The target is the lactose-specific IIa component of the PTS system, from the Terrabacteria group.

Target sequence: MDKTTIEQLNSAAMQIILHAGDCRNLLNEAINDLLDDKSEEEVKEKITQAKKEITKAHVIQTDMIQSSINEEELQTTLLFTHAQDTLMTINSEVNLVQSMIRLYRKLEK

Starting nanobody (VHH), numbered sequentially along the chain: EVQVVESGGGLVQPGGSLRLSCAASGFTFSESVVAVAWYRQAPGNQHERVAIIVDGRYISYRDSVKGRFTISRDNAKNTGYLQMNSLKSEDTAVYYCATKGVLVNPDPGLFDYWGQGTQVTVSS

This is the structural model for those sequences.
């Protein structure tokens, strides 16, 4: 694997990790807003912002994978593998947080 | 209704330049486009990705256009751009803009909206 491919994979990986981390921070803020009795609209806005961040990470991952199809073998770096694991974990957290908010509101009533 | 509209295509001589624009509309104008990509299709060929920009920080180009094409975006206007310089006959194609907006439907593998395309013809 040449140095240009390694640099591209690791640059994409850093952007994926950044956006996934921002997503996680926004999810935490949404839960805190819920617990502080913020409006349903304010909580939903934080979830929308979190989804925007995780979507940026997904688009970068998909583009990097598809750009690599033109190579004879698909290659990866340890950092890119870590970024993919981080992305999928945080994506699961988005789904779980939304489910937890729905359950909380049902019980609150 | 949500629309993506390309503009700026035309006929140009080899070595010339064109600037393509991609405007997304149909949301409130306060909505942002998360990602913009340009694809192209020449007769008898498959669609191929030309360039993509995500959040202004991730930019990727097809190898055959690196150094000649520049993708950019204006987030306030939901508008993407493709500056095409040093055009070659092999760049002749219909160019399509694809956009990913703030998600109501968060399928991460698919662009939300595609334009109808704008013809770029590079001929002597």
């Amino acid at each position: 694997m040449d140095k240009t491919t390694i640099e591209q994979l690791n640059s994409a990986a850093m952007q994926i990790i950044l956006h996934a981390g921002d997503c996680r921070n926004l999810l935490n803020e949404a839960i805190n807003d819920l617990l502080d009795d913020k409006s349903e609209e304010e909580v939903k806005e934080k979830i929308t912002q979190a989804k925007k961040e995780i979507t940026k990470a997904h688009v970068i991952q998909t583009d990097m994978i598809q750009s690599s199809i033109n190579e004879e073998e698909l290659q990866t770096t340890l950092l890119f593998t870590h970024a993919q694991d981080t992305l999928m974990t945080i994506n699961s957290e988005v789904n779980l947080v939304q489910s937890m908010i729905r359950l909380y509101r049902k019980l609150e009533k | 209704e949500v629309q993506v509209v390309e503009s700026g295509g035309g006929l140009v001589q080899p070595g010339g330049s064109l600037r393509l624009s991609c405007a997304a509309s149909g949301f409130t104008f306060s909505e942002s486009v998360v990602a913009v990509a340009w694809y192209r299709q020449a007769p008898g060929n498959q669609h191929e990705r030309v360039a993509i920009i995500v959040d202004g920080r991730y930019i990727s180009y097809r190898d055959s256009v690196k150094g000649r094409f520049t993708i950019s975006r204006d987030n306030a206007k939901n508008t993407g751009y493709l500056q095409m310089n040093s055009l070659k006959s092999e760049d002749t194609a219909v160019y399509y803009c694809a956009t990913k907006g703030v998600l109501v439907n968060p399928d991460p593998g698919l662009f939300d909206y595609w334009g109808q395309g704008t013809q770029v013809t590079v001929s002597s």

All structures and binding effects described here are computational predictions, not experimental measurements.

Ser60His in the binder's CDR2 leaves predicted binding about as it is. Serine hydrogen-bonds to target Asp63, and histidine keeps that bond while also resting against the same residue. Binder Tyr58 gains contact with target Gln15. The added contact brings no clear benefit, so the starting design remains the incumbent, the best so far and the base for the next variant.

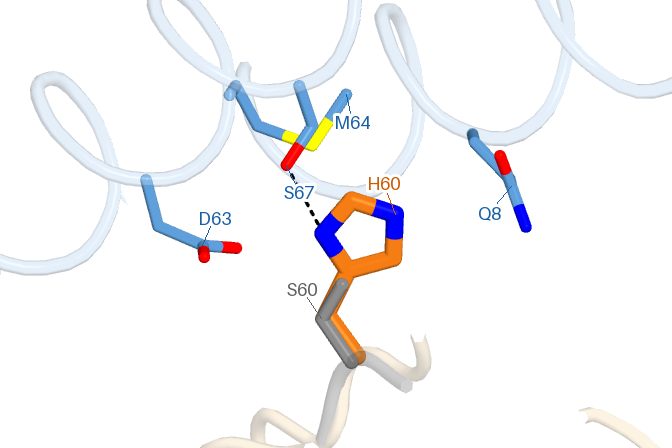
Ser60His is shown with the old side chain in gray, the new one in orange, and target Gln8, Asp63, Met64 and Ser67 in blue. Here and below, any dashes link polar atoms that lie close in one sampled model; the description keeps to bonds found in a majority of the models.

Ser32Asp with Val54Ala is a large loss for predicted binding. Binder Ser32 only grazes target Lys52, whereas Val54 sits against target Lys56, Val59 and Ile60. The variant cannot be placed reliably on the target. Shrinking the valine probably strips away useful hydrophobic packing, although the pair does not isolate that edit.

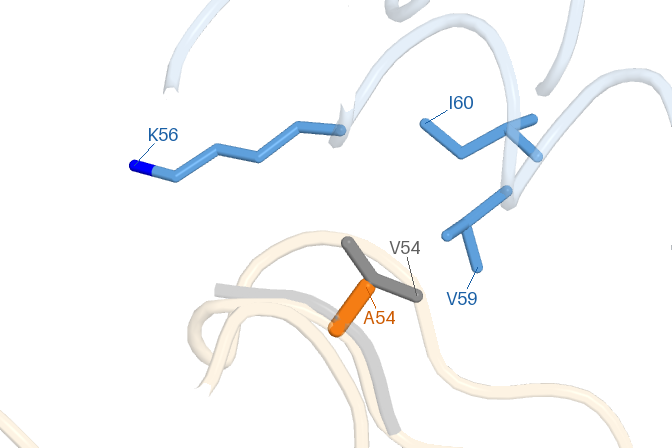
Val54Ala is shown with target Lys56, Val59 and Ile60.

Introduced into CDR3, Leu103Asp is a large improvement for predicted binding. The leucine's packing against target Thr55 gives way to a backbone hydrogen bond with that residue. Next door, binder Val104 gains packing against target Lys51 and Ile54 and a backbone hydrogen bond to Asn91, while binder Ser60 loses its bond to target Asp63. An acidic side chain plausibly suits this lysine-rich stretch of helix better than a hydrophobic one. This variant becomes the incumbent.

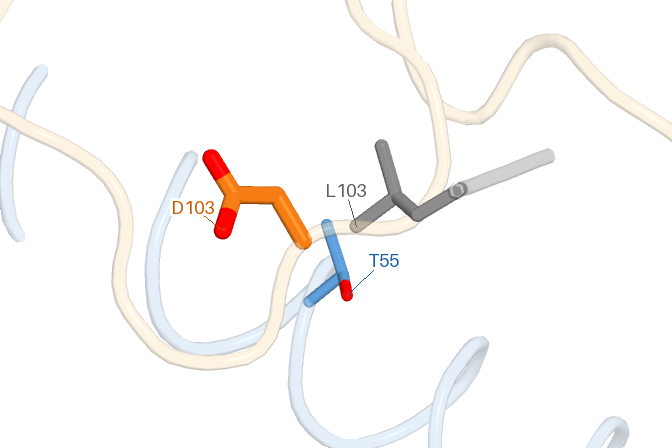
Leu103Asp is shown beside target Thr55, with the old binder laid onto the new pose.

Val104Gly with Pro106Arg is predicted to make the binder far less sticky toward the target. Val104 loses its packing against target Lys51 and Ile54 and its backbone hydrogen bonds to His58 and Asn91, and position 106 no longer leans on target His58. Neither new residue finds a lasting partner, the pose shifts, and binder Asp103 loses its bond to target Thr55. Adding a glycine while removing a proline may leave CDR3 too flexible.

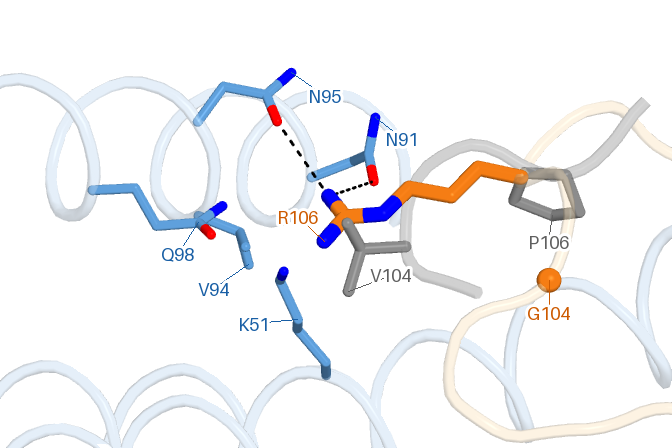
Val104Gly and Pro106Arg are shown with target Lys51, Asn91, Val94, Asn95 and Gln98, with the old binder laid onto the new pose.

Arg57Gly with Val104Gly leaves modelled binding essentially unchanged, and the incumbent stays. Position 104 again gives up its contacts, while position 57 only skims target Gln15 as either residue. New contacts may compensate: binder Val34, Tyr58 and Lys100 engage target Lys52, Gln15 and Thr55, respectively. The comparison points toward Pro106Arg in the previous loss, unless Arg57Gly is masking a cost of Val104Gly here.

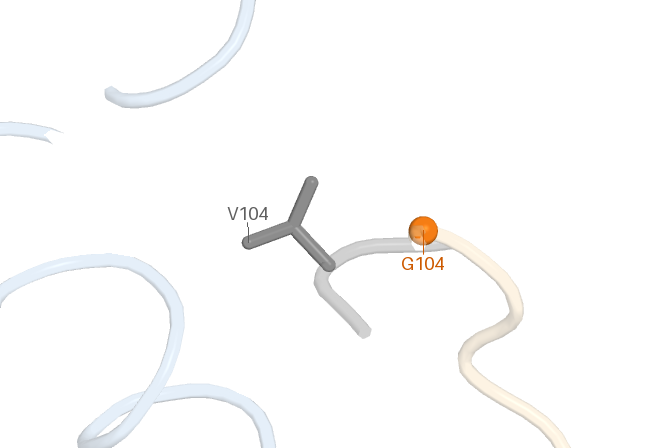
Val104Gly is shown with the old binder laid onto the new pose and no target residue near enough to draw.

Ser30Pro with Ala35Ile, both in CDR1, is a large predicted loss. The backbone hydrogen bond from position 30 to target Lys52 disappears. Isoleucine reaches target Thr55 and Lys56 as well as the Val59 that alanine touches, but binder Val34 and Asp103 lose their hold on Thr55. A stiffer backbone or added bulk may unsettle the loop, so more contact at one position need not help overall.

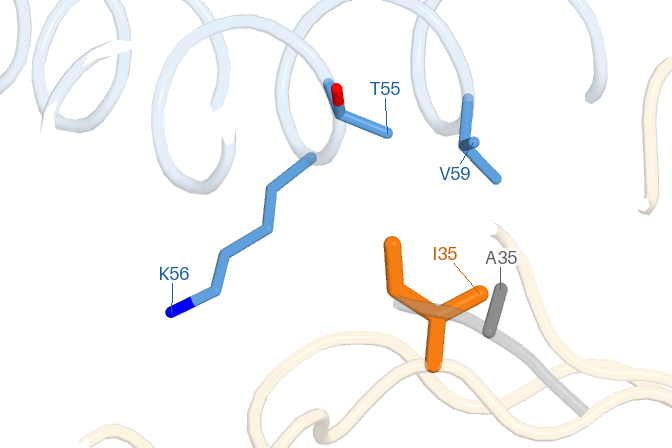
Ala35Ile is shown with target Thr55, Lys56 and Val59.

Introduced together, Ser60Asn and Gly101Leu improve predicted binding. Asn60 hydrogen-bonds to target Asp63, which the incumbent's serine hardly reaches, while Leu101, like the glycine, only brushes target Thr55. Binder Lys100 now rests against target Thr55 and Val59, and binder Asp103 against target Lys51, although some contacts of binder Ser30, Asp103 and Val104 lapse. Either the amide's longer reach or a resettled CDR3 could explain the gain. Both edits enter the incumbent.

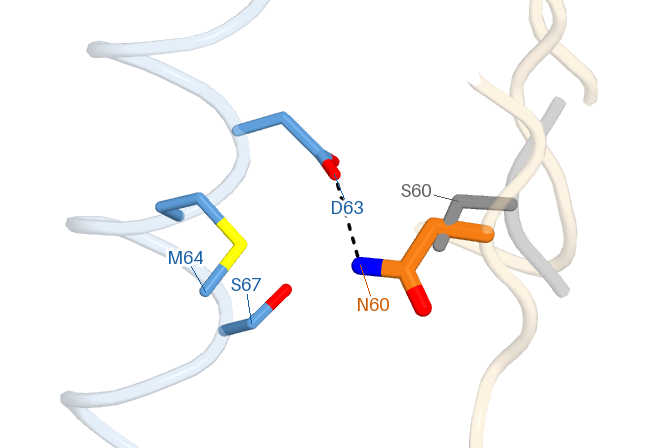
Ser60Asn is shown with target Asp63, Met64 and Ser67.

Ser32Arg with Asp55Ser renders the binder less sticky in the prediction. Binder Asp55 forms a salt bridge with target Lys56, whereas Ser55 lies loosely near target Glu7 and Ser11 in a different pose. Arg32 makes no stable contact. Removing a negative charge and adding a positive one probably both work against a surface bearing lysines.

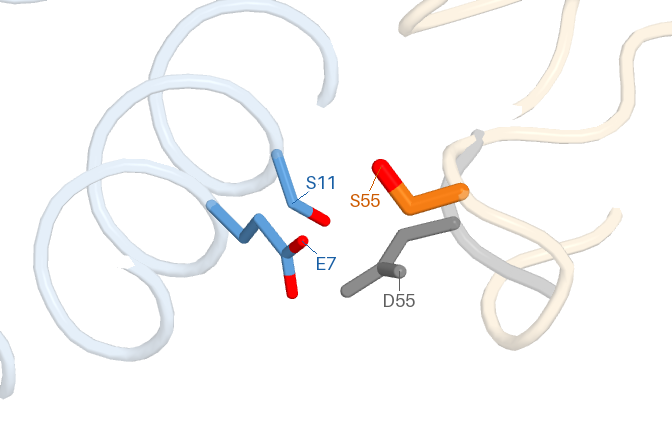
Asp55Ser is shown with target Glu7 and Ser11, with the old binder laid onto the new pose.

Ile52Tyr with Gly109Thr greatly weakens predicted binding. In the incumbent, Ile52 lies against target Asp63, and Gly109 skirts target His58, Val59 and Thr62. No dependable binding arrangement emerges for the variant. Both edits add bulk near the helix, so crowding is a reasonable guess, but their shares cannot be separated.

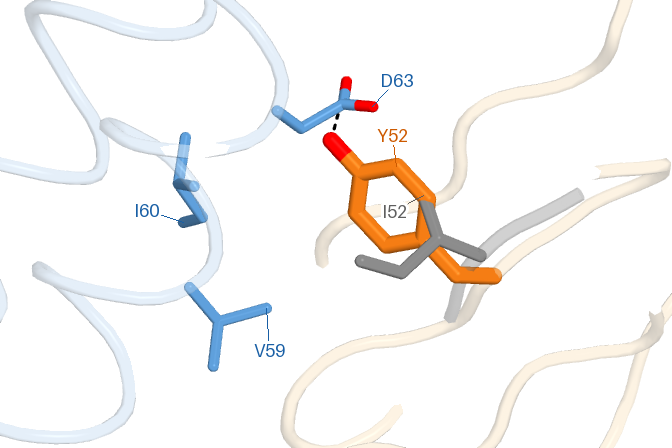
Ile52Tyr is shown with target Val59, Ile60 and Asp63.

Ser32Asp with Arg57Gly is a gain for predicted binding. The contacts do not explain it: position 32 goes from grazing target Lys52 to having no regular partner, and position 57 remains at the fringe of target Gln15. Both edits make the binder more negative, which may favor its approach to the target's lysines. The pair joins the incumbent, and its acceptance of Asp32 supports Val54Ala as the source of the earlier loss.

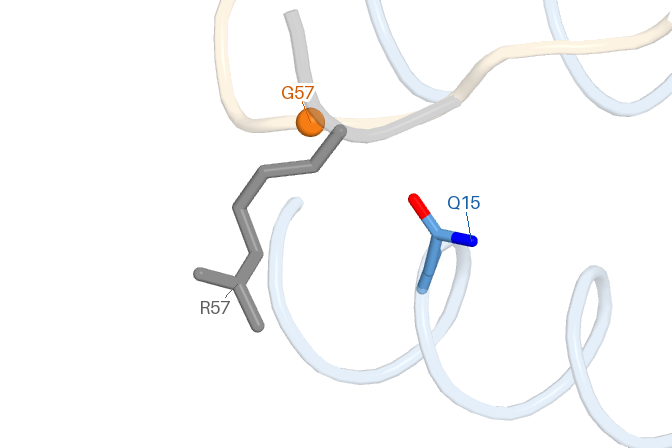
Arg57Gly is shown with target Gln15.

Introduced into this binder, Val102Asn is a setback for predicted binding. Asparagine keeps the valine's packing against target Lys51 and Lys52 and adds hydrogen bonds to target Thr55 and the backbone of Thr48. However, binder Lys100 loses contact with target Val59. A polar group must shed water to enter an interface, and the new bonds may not repay that cost.

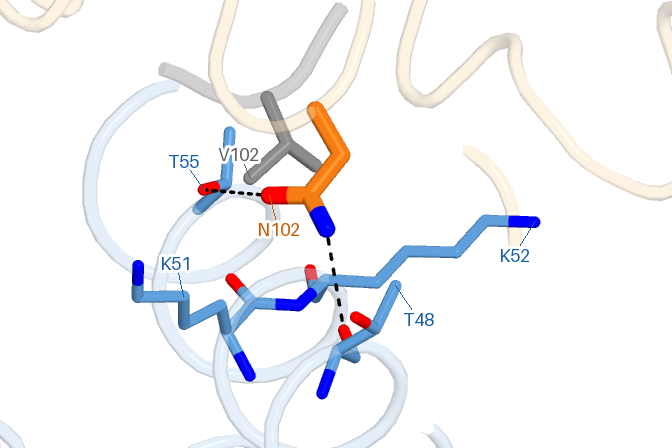
Val102Asn is shown with target Thr48, Lys51, Lys52 and Thr55.

Leu110Glu is expected to leave the binder about as sticky as before. Leucine only brushes target Thr62 and Gln66, and glutamate makes no persistent contact, while binder Ala35 settles against target Val59. Extra negative charge apparently offers little at this peripheral CDR3 position, and the edit is not kept.

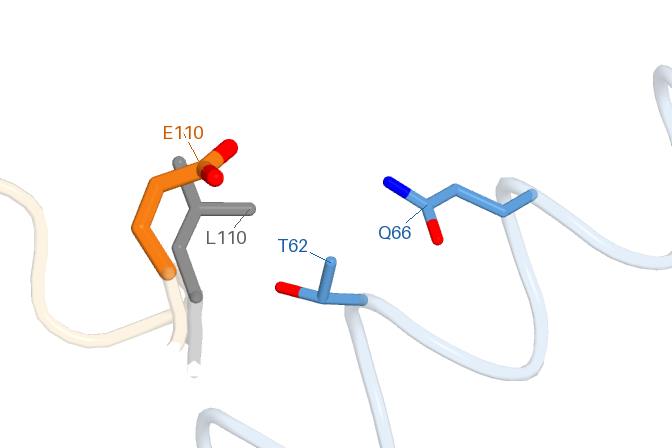
Leu110Glu is shown with target Thr62 and Gln66.

Val34Ser with Tyr58Trp weakens computed binding. Binder Val34 spans target Lys52, Thr55 and Lys56, but serine retains only Thr55. Tryptophan keeps the tyrosine's packing against target Gln15, Ile60 and Asp63 and extends to Ala12 and Met64, yet the hydrogen bond to Asp63 and the backbone bond to Gln15 are gone. The larger ring seems unable to offset the combined losses.

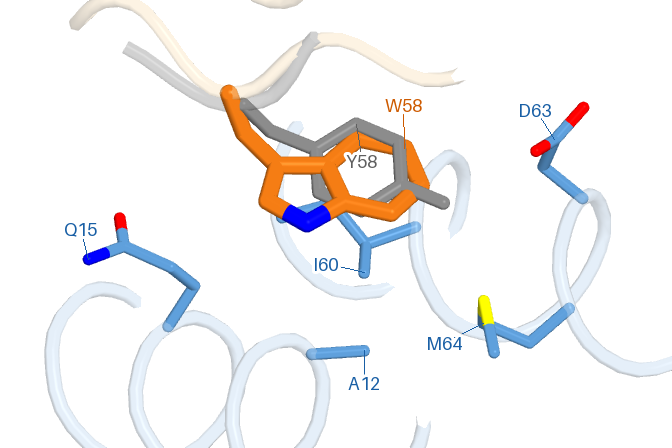
Tyr58Trp is shown with target Ala12, Gln15, Ile60, Asp63 and Met64.

Asp55Gly with Pro106Lys is a large loss for modelled binding. Glycine cannot maintain the salt bridge to target Lys56 and scarcely reaches that residue. Position 106 has no consistent contact before or after. The missing bridge is the visible explanation, though replacing proline with a positive residue could also disturb the shape or charge of CDR3.

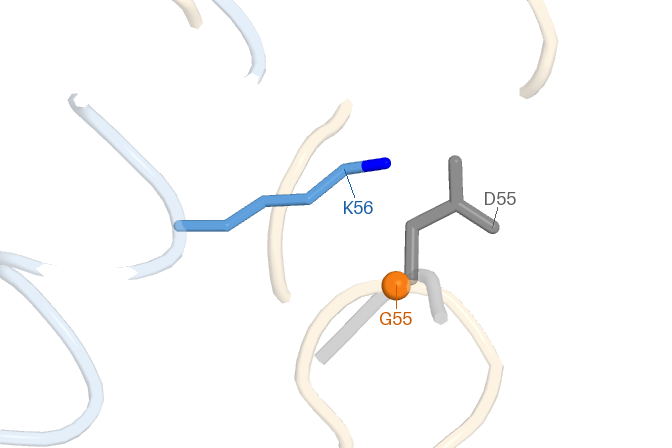
Asp55Gly is shown with target Lys56.

Introduced as a pair, Asn60Ile and Gly109Thr are a predicted setback. Isoleucine lacks the amide that hydrogen-bonds to target Asp63 and sits only loosely by target Gln8, Asp63 and Met64. Thr109 gains packing against target Thr62. The lost polar bond, the added bulk at position 109, or both could be responsible.

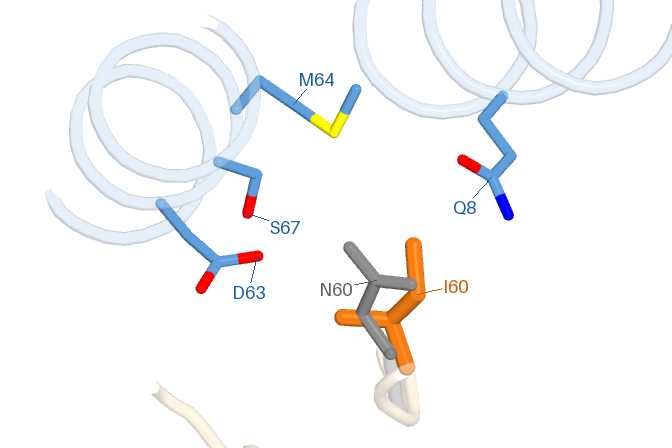
Asn60Ile is shown with target Gln8, Asp63, Met64 and Ser67.

Gly109Leu alone is predicted to render the binder less sticky. Leucine presses against target Thr62, which glycine hardly touches, and binder Ser30, Tyr58 and Asn60 also gain contacts, so the contacts do not account for the loss. Glycine may permit a backbone shape or a close approach that larger residues hinder.

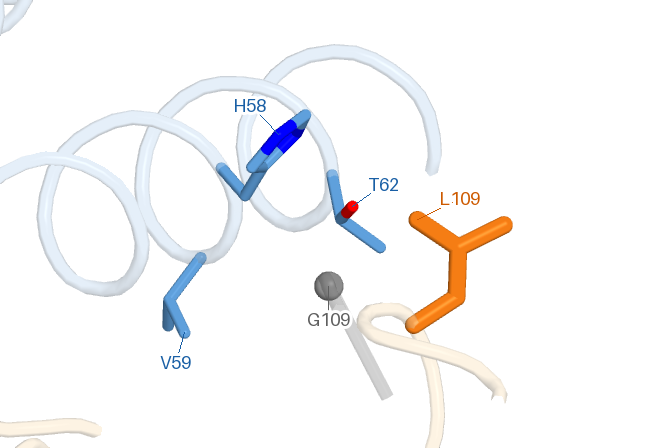
Gly109Leu is shown with target His58, Val59 and Thr62.

Asp55Gln with Gly56Thr in CDR2 sharply weakens predicted binding. The salt bridge to target Lys56 is lost and the binder adopts another pose. Both new residues lie against target Glu7, and Thr56 hydrogen-bonds to target Ser11, whereas the glycine only grazes target His19. These new contacts appear to be a poor substitute for the original charge pairing.

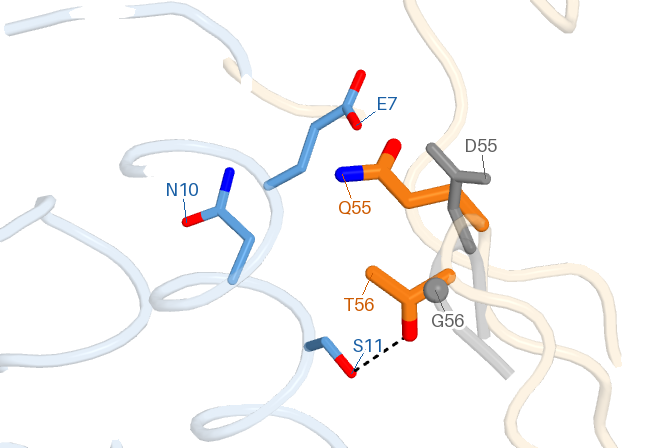
Asp55Gln and Gly56Thr are shown with target Glu7, Asn10 and Ser11, with the old binder laid onto the new pose.

Asp103Ala is a loss for predicted binding. In the incumbent, Asp103 both rests against target Lys51 and forms a salt bridge with it, and alanine does neither. Binder Val34 also loses target Lys52, and binder Lys100 loses target Val59, despite small gains elsewhere. Because this edit stands alone, it supports the inference that aspartate contributes more than the mere removal of leucine.

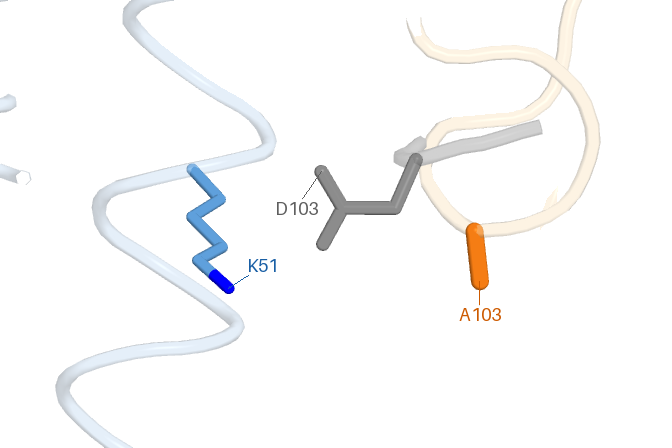
Asp103Ala is shown with target Lys51.

Introduced into CDR1, Val34Asn and Ala35Met are a large setback for predicted binding. The incumbent's Val34 nestles against target Lys52, Thr55 and Lys56, with Ala35 just reaching target Val59, while the variant has no trustworthy pose. A polar residue at 34 and a long one at 35 may spoil that fit, in line with the other paired edits at these positions.

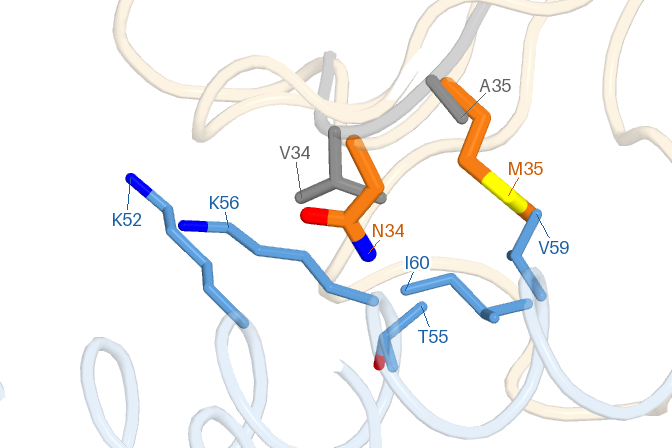
Val34Asn and Ala35Met are shown with target Lys52, Thr55, Lys56, Val59 and Ile60, with the variant laid onto the earlier design's pose.

The best design overall carries Ser32Asp, Arg57Gly, Ser60Asn, Gly101Leu and Leu103Asp. Its predicted binding is far better than that of the start, and its interface is modelled with confidence.

Final sequence: EVQVVESGGGLVQPGGSLRLSCAASGFTFSEDVVAVAWYRQAPGNQHERVAIIVDGGYINYRDSVKGRFTISRDNAKNTGYLQMNSLKSEDTAVYYCATKLVDVNPDPGLFDYWGQGTQVTVSS

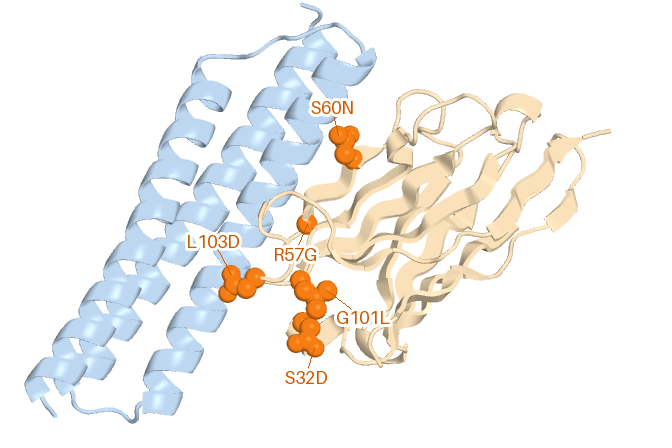
The final complex is shown with the target in pale blue, the binder in pale orange, and side chains that differ from the start as orange spheres.

Against this helical surface, the predictions favor acidic side chains that meet the target's lysines: binder Asp55 with target Lys56, and binder Asp103 with target Lys51. Position 103 has the clearest evidence, since single edits favor aspartate over both leucine and alanine. Compact hydrophobic residues supply the packing, with binder Val34 against target Lys52, Thr55 and Lys56, Val54 against target Lys56, Val59 and Ile60, and Val102 against target Lys51 and Lys52. Binder Lys100 also covers target Thr55 and Val59, and Pro108 covers target His58.

Around target Asp63, the predictions favor hydrogen-bond donors. Binder Tyr58 and Asn60 bond to it, Ile52 packs alongside, and framework Arg49 forms a salt bridge with it while bonding to target Ser67.

They disfavor removing either bridging aspartate, making Val102 polar, or enlarging Gly109. Paired edits also suggest avoiding smaller or polar replacements for Val34, a smaller residue at 54, extra bulk at 35 and 52, and positive residues in place of Pro106. A more negative binder appears to help in some places but not all, and additional contacts alone are no assurance of better predicted binding.